The target is a DUF985 domain-containing protein from the leotiomyceta group of fungi, and the chain shown may be a single domain of it.

Target sequence: MDIPIPSIKPIYHPSPTTSTPKSKSVQTTIQTLHLQPHPEGGYYAETDRPPLQIPNPHRKDQSDTNNNTDNTRSLSSTIYYYLTPDSPTCFFHLNRSRTIHSLHRGRARYVIIHADLATHDGPAPVTSFVVGPDLDKGERMQWVVEGGKYKACYLLPDYPSENGDGESEGLLITETVVPGFEFEDHEFLNPQTMESLLPEEQCRALSWMLKKDG

The site spans strands, loops and helices. It combines ring-bearing side chains (His38, Pro39, Tyr44, Phe181, Phe183, His186, Phe188) with polar and charged ones, including Gln36, Glu46, Arg49, Asp70, Glu182, Glu184 and Glu187.

The starting design is a helical minibinder of 67 residues: MTSASRRVYRAFEREAARIGKSPTAGNMNEADGFEVYFALAKHLPPGSADRRFASEVLRAALDLHRQ

Predicted structure:
């Protein structure tokens, strides 16, 4: 943890009843890259999915099977992903595949619940880190989230400040999922699963990053 | 198609209809697909036959949209 878990708090608070104004840079980015809203939060567009198929590494049985997608996966898939002040949170979700991220611009905090490391003796570890261009402060411009972990992130100001506030033109990144993304490999974190993974205090501190049903 | 598959398919249709979409009309984009699929999948165990079938219905619906 680079900060205490109780310090993990949202910076931008879009109004649920009115549209939050978008800066010209945000509008231009969405229009130019043909981005659309993502159910996880933010905006995205898939830019690559090669036709090459590989055996599905998420299945244990590789024997003769039907001809459906359970037996194979695309080699990879790649998206642009964009968090903005009007949609500043990527809610906790898990993918079975690993996700390779590359920064284009902006800053955000990532929070990882290491569900794959949970043991019968203790809760899942939680880590956090800042992604952004300031290498001197240890910000990351590339990061990998391995399969089986719950990941969330939230938008930070473009420039660090003493008050932790300021303007943002958004976080723009590329994500490559290996093997390629399939909906079957994805799930959102629900409150019951969070309670089984984390102590009550951490659940209270992080529950704002859970996707709401309905 | 099994009776379980018919139940999953009809549930998928109902969720799509709630947002004005249909798995057979070619009008579901990826965002629609995320919303509909995840509304079903949260009640289906990971790796289950029902969850796999729901993802197959979604893939077919997205393929129609891309055409």

All structures and binding outcomes here are computed predictions, not laboratory measurements. Each variant is built from and compared with the reference, meaning the best design so far, and its substitutions are carried forward only if it improves on that design.

## Variant 1: Phe38→Thr

Phe38 lies in binder helix 2. Its contacts are unknown, because the starting design cannot be placed reliably on the target. For Phe38→Thr, the prediction is a regression from the reference. Placement remains uncertain, so contacts cannot explain the loss.

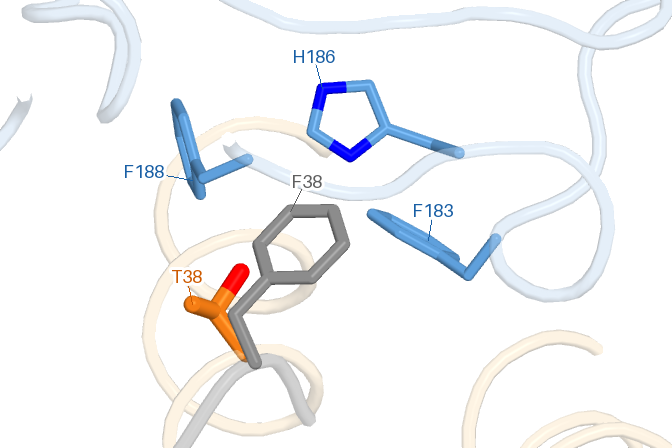
Phe38→Thr, with the old side chain in gray, the new one in orange, and target Phe183, His186 and Phe188 in blue. In every panel, a dashed line is a polar contact in that particular model; the discussion ignores those that don't recur across predictions.

## Variant 2: Glu30→Gln

Glu30→Gln removes a charge from helix 2, again at a position without known partners. This variant's affinity is estimated to be close to that of the reference. No dependable binding geometry emerges.

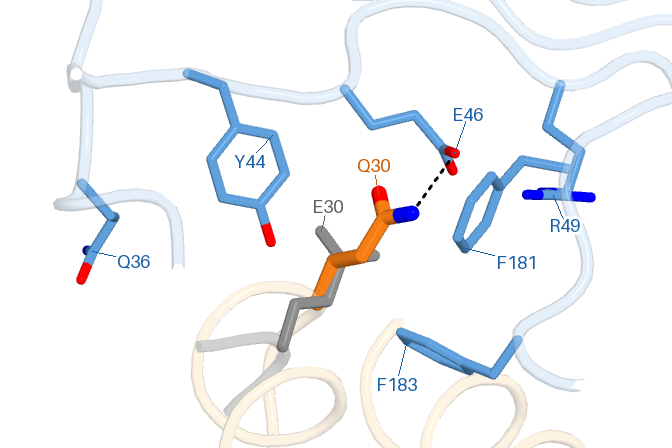
Glu30→Gln near target Tyr44, Glu46 and Arg49.

## Variant 3: Ser5→Glu

Ser5→Glu adds a charge to helix 1, whose contacts are likewise undefined. If tested, it is expected to come out level with the reference. How the binder sits is still unresolved.

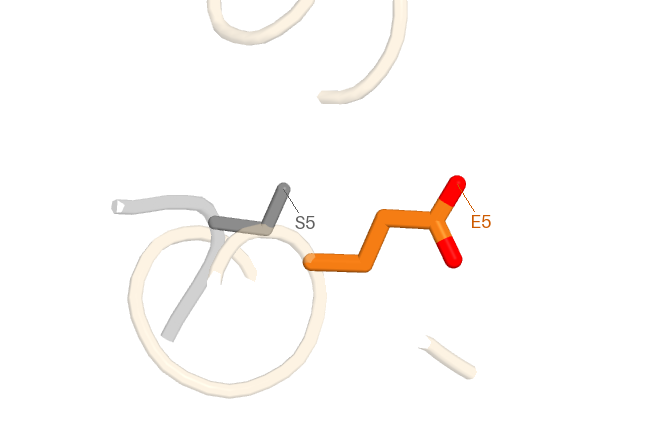
Ser5→Glu, with no target residue close enough to draw.

## Variant 4: Ser5→Glu, Phe38→Leu, Glu56→Arg

This variant changes one residue in each helix, none with established contacts. Predicted binding goes up, and all three substitutions enter the reference.

The binder now takes a defined position. Its Leu38 rests against target Pro39 and Phe188, its Arg56 forms a salt bridge with target Asp70, and its Glu5 has no lasting partner. Since Ser5→Glu alone makes little difference, the nonpolar fit and the charge pair are the likelier causes, although neither is isolated.

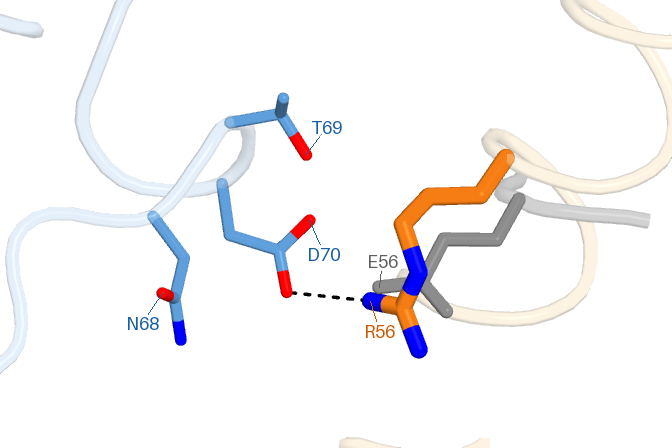
Glu56→Arg beside target Asn68, Thr69 and Asp70.

## Variant 5: Leu62→Val

Leu62, in helix 3, lies against target Phe183. Leu62→Val leaves the design a much stronger binder in the prediction, and this variant becomes the reference.

Val62 makes no persistent target contact, but binder Arg59 now meets Phe183. The shorter side chain may let the helix settle more favorably, so that giving up one contact benefits its neighbors.

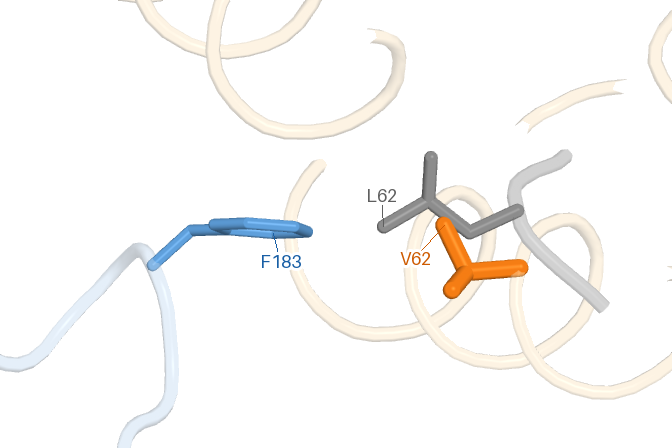
Leu62→Val near target Phe183.

## Variant 6: Arg59→Lys

Binder Arg59, in helix 3, forms a salt bridge with target Glu182, hydrogen-bonds to the Phe181 backbone and lies along Glu182 and Phe183. It also sits near the like charge of target Arg49. Arg59→Lys is computed to be a large regression.

Lysine only grazes Glu182. Positive charge alone appears insufficient: arginine's longer reach and its flat guanidinium group, which donates several hydrogen bonds, probably matter.

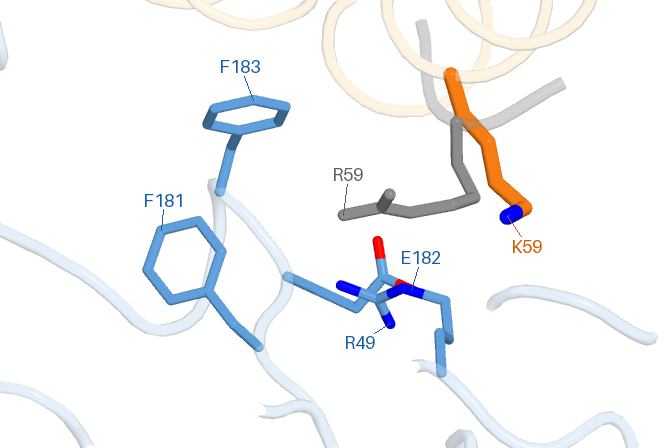
Arg59→Lys with target Arg49, Phe181, Glu182 and Phe183.

## Variant 7: Lys42→Arg

Lys42, in helix 2, has no regular partner on the target. The estimated affinity of Lys42→Arg is about that of the reference. Arginine finds no partner either, consistent with a position outside the interface.

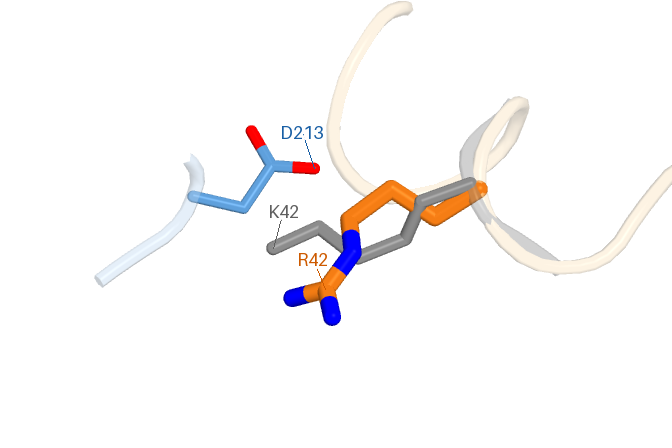
Lys42→Arg with target Asp213.

## Variant 8: Arg59→Gly

Arg59→Gly removes the side chain that engages target Phe181, Glu182 and Phe183. In a test, it is expected to fall far behind the reference. The binder can no longer be placed with confidence. The lost interactions are a likely cause, and glycine's flexibility may also weaken helix 3.

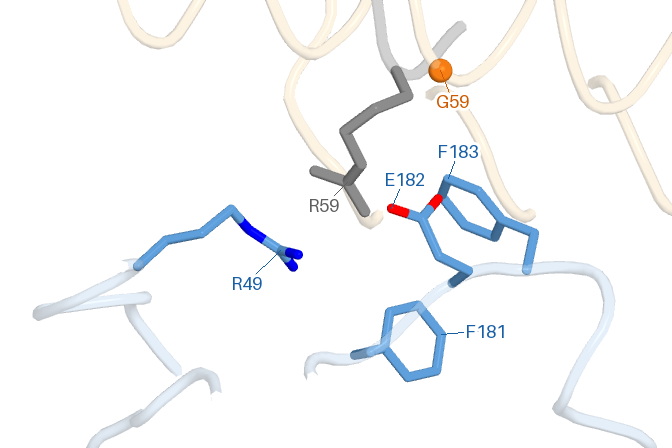
Arg59→Gly near target Arg49, Phe181, Glu182 and Phe183.

## Variant 9: Phe34→Trp, Ser55→Val, Arg59→Asp

Phe34, in helix 2, nestles among target His38, Pro39, Phe181, Phe183 and His186. In helix 3, Ser55 hydrogen-bonds to the side chain and backbone of target Glu184, while Arg59 pairs with target Glu182. With all three replaced, modelled binding drops sharply.

The binder shifts. Trp34 additionally reaches target Phe188, and Val55 touches target Phe183 and Glu184 without serine's hydrogen bonds. Asp59 bonds to the target backbone but brings negative charge near Glu182 and Glu184, and binder Asp63 also approaches Glu182. Binder Asn29, Ala31 and Tyr37 lose their respective contacts with target Gln36, Tyr44 and Phe183. Repulsion, added bulk and lost hydrogen bonds could all contribute, and their effects cannot be separated.

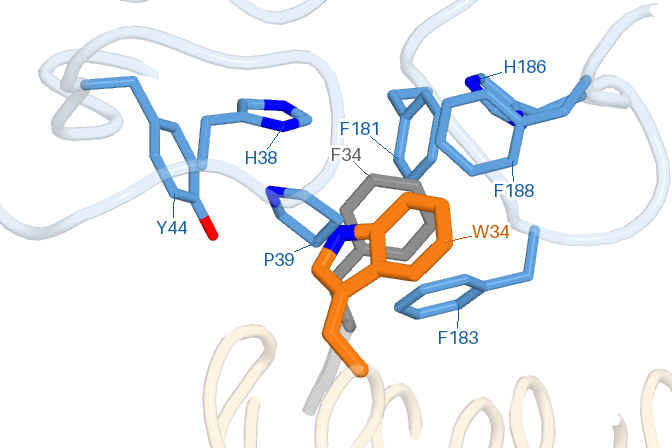
Phe34→Trp among target His38, Pro39, Phe183, His186 and Phe188.

## Variant 10: Phe34→Ile

Phe34→Ile replaces the ring seated among the target's histidines, proline and phenylalanines with a β-branched side chain. It leaves a much weaker binder in the prediction.

Ile34 retains target Pro39, Phe181 and Phe183 but loses His38 and His186, and binder Leu38 parts from Pro39. Isoleucine is probably too short, or branched too near the backbone, to fill this space.

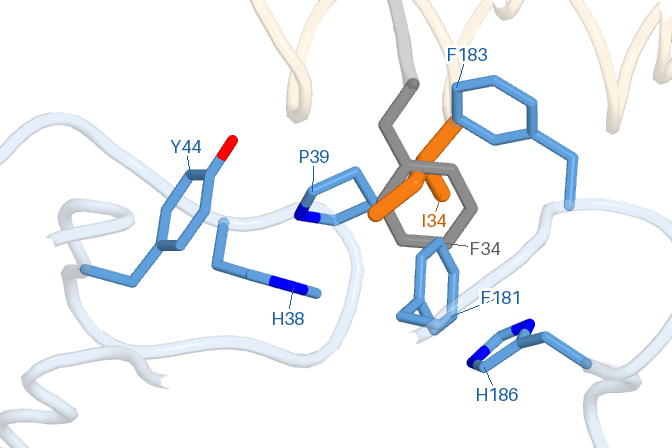
Phe34→Ile among target His38, Pro39, Phe181, Phe183 and His186.

## Variant 11: Ala31→Leu

The methyl group of Ala31, in helix 2, fits against target Gln36 and Tyr44. For Ala31→Leu, the computed result is a large step back from the reference.

Leucine keeps both partners and adds target Pro37 and Pro39, but binder Asn29 loses its hydrogen bond to Gln36. The extra bulk may wedge the surfaces apart even as it touches more residues.

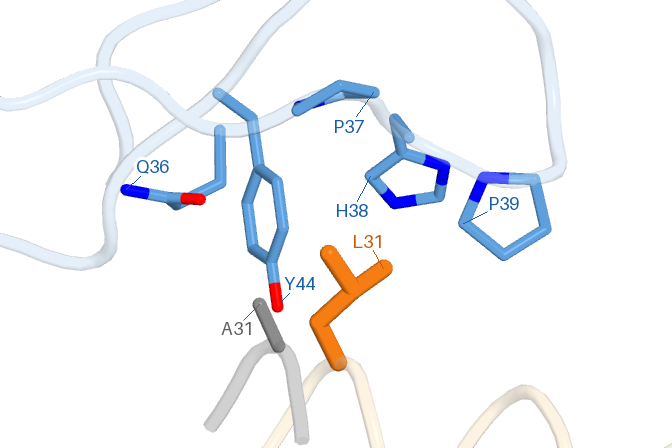
Ala31→Leu beside target Gln36, Pro37, Pro39 and Tyr44.

## Variant 12: Asn29→Asp

Asn29, in the loop before helix 2, hydrogen-bonds to target Gln36. The Asn29→Asp variant's affinity is estimated to be similar to the reference's. Aspartate preserves the bond, presumably because it has nearly the same shape and can also accept a hydrogen bond from glutamine.

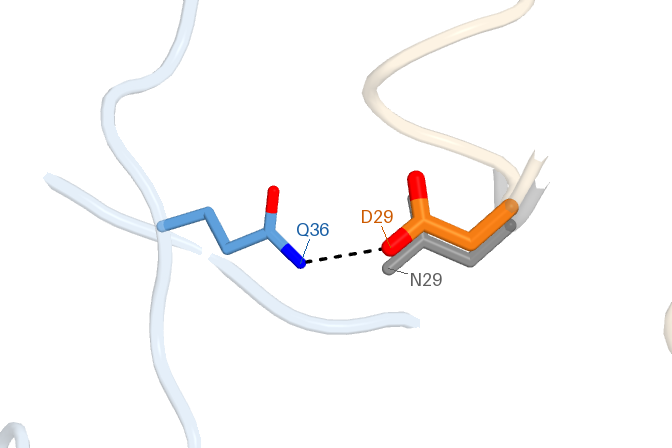
Asn29→Asp beside target Gln36.

## Variant 13: Phe34→Met

Phe34→Met puts a flexible, unbranched side chain where the ring meets target His38, His186 and their nonpolar neighbors. If tested, it is predicted to finish level with the reference.

Methionine loses target His38 but keeps Pro39, Phe181, Phe183 and, unlike isoleucine, His186. Reach and shape thus seem more important here than aromaticity.

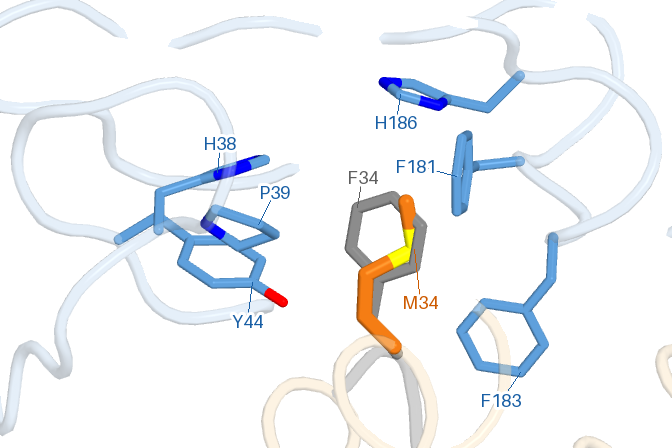
Phe34→Met among target His38, Pro39, Phe181, Phe183 and His186.

## Variant 14: Glu30→Asp

Binder Glu30 forms a salt bridge with target Arg49 and touches Phe183 and the similarly charged Glu46. With Glu30→Asp, predicted binding goes down.

Aspartate gains a hydrogen bond to target Tyr44 but loses the bridge while staying near Glu46. Both it and binder Arg59 are now out of contact with Phe183. One methylene shorter, it seems to bear the repulsion without reaching the compensating charge.

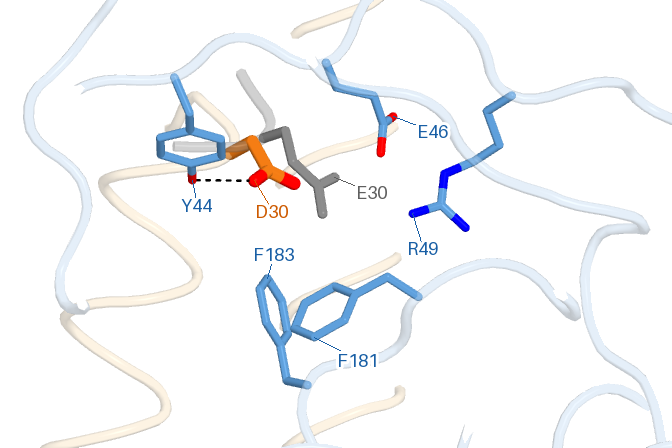
Glu30→Asp near target Tyr44, Glu46, Arg49 and Phe183.

## Variant 15: Ala31→Ile

Ala31→Ile places a β-branched residue at the position facing target Gln36 and Tyr44. The design is left a far weaker binder in the model.

Isoleucine touches target His38 and Tyr44 but no longer Gln36. Together with the leucine result, this suggests that there is room only for a small side chain.

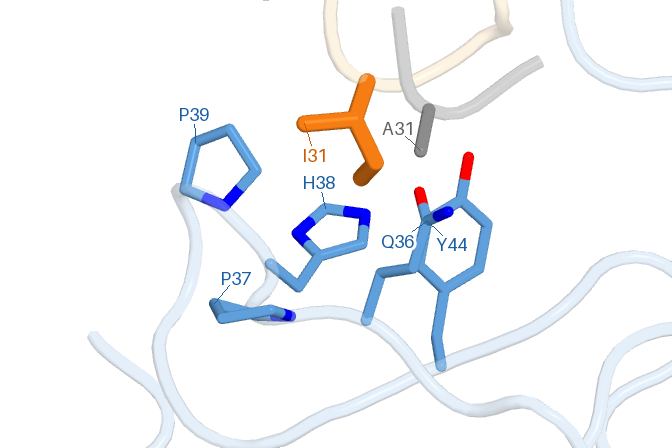
Ala31→Ile beside target Gln36, His38 and Tyr44.

## Variant 16: Phe12→Val

Phe12, in helix 1, makes no sustained contact with the target. Phe12→Val registers as a predicted improvement and is carried into the reference.

Valine does not engage the target either, so the contacts offer no explanation. An effect on packing between the binder's own helices is possible.

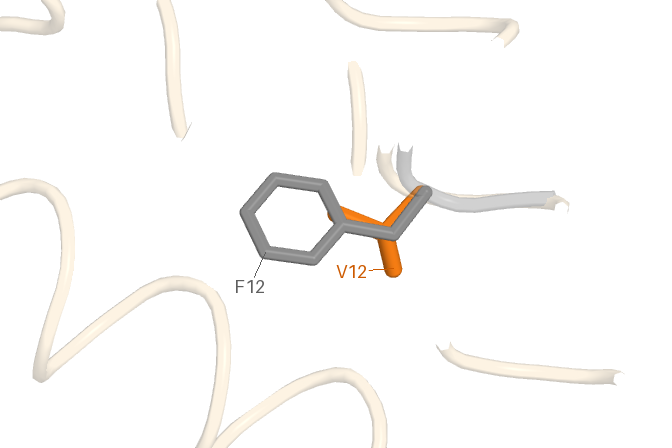
Phe12→Val, with no target residue near enough to show.

## Variant 17: Arg59→Lys with Val12

In the new reference, Arg59 still bonds to target Glu182 and the Phe181 backbone, although it no longer touches Phe183. Tested here, Arg59→Lys is expected to come out behind.

Lysine keeps the Glu182 salt bridge but lacks the backbone hydrogen bond, and binder Glu30 loses its bridge to target Arg49. Arginine again appears to supply more than charge.

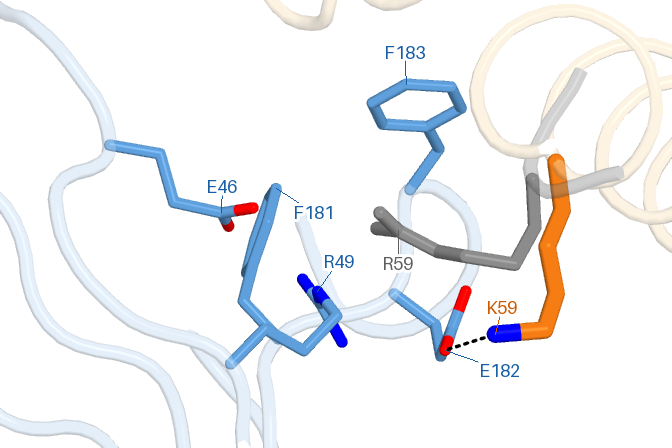
Arg59→Lys near target Glu46, Arg49, Phe181 and Glu182.

## Variant 18: Asp32→Gln, Arg51→Lys, Arg59→Leu

Asp32, in helix 2, only brushes target Gln36. In helix 3, Arg51 and Arg59 pair with target Glu187 and Glu182, respectively. With these three substitutions, computed binding falls steeply.

Gln32 has no stable partner, Lys51 keeps its bridge, and Leu59 lies against target Glu182 and Phe183 without polar bonds. Binder Glu30 loses its hold on target Glu46 and Arg49, and binder Ser55 loses its hydrogen bond to the side chain of target Glu184. Binder Arg56 gains a bridge to Glu182 but approaches the like charge of target Arg73. The earlier results make Arg59→Leu a plausible cause, though this variant does not isolate it.

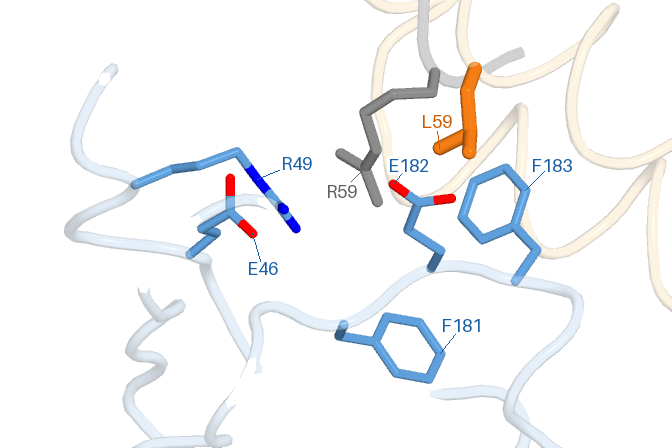
Arg59→Leu near target Arg49, Phe181, Glu182 and Phe183.

## What the target asks of a binder

The best design is variant 16, which carries Ser5→Glu, Phe12→Val, Phe38→Leu, Glu56→Arg and Leu62→Val and is predicted to bind far better than the start.

Final sequence: MTSAERRVYRAVEREAARIGKSPTAGNMNEADGFEVYLALAKHLPPGSADRRFASRVLRAAVDLHRQ

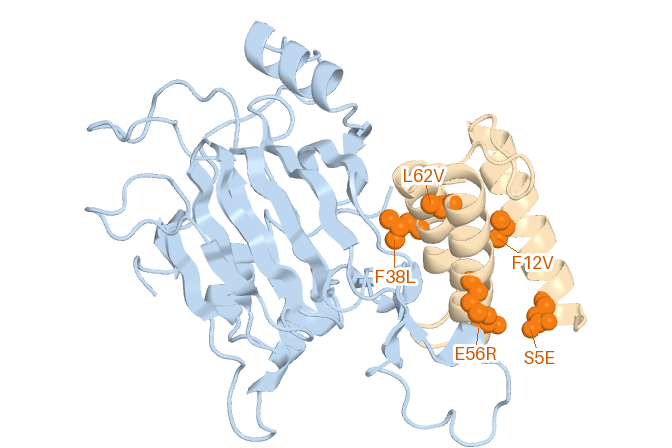
The final complex, with the target in pale blue, the binder in pale orange and side chains that differ from the start as orange spheres.

The predictions favor a closely fitted, largely nonpolar face on helix 2. Position 31 is best kept small, as alanine, against target Gln36 and Tyr44. Position 34 suits phenylalanine or methionine, both of which reach target His186. Binder Leu38 covers target Pro39 and Phe188, while binder Tyr37, joined by Leu58 from helix 3, meets target Phe183.

Around this core, they favor polar side chains of suitable length, above all Arg59 for target Glu182 and the Phe181 backbone, and Glu30 for target Arg49. Asparagine or aspartate at position 29 serves target Gln36. Binder Ser55 hydrogen-bonds to target Glu184, and binder Arg51, Arg56 and Arg66 pair with target Glu187, Asp70 and Glu46, respectively, although none of these positions is varied alone. Valine is preferred to the larger original residues at positions 12 and 62, despite making no lasting target contact.

The changes to avoid, by these predictions, are added bulk at binder position 31, isoleucine at 34, a shorter acid at 30 and replacement of Arg59, even by lysine.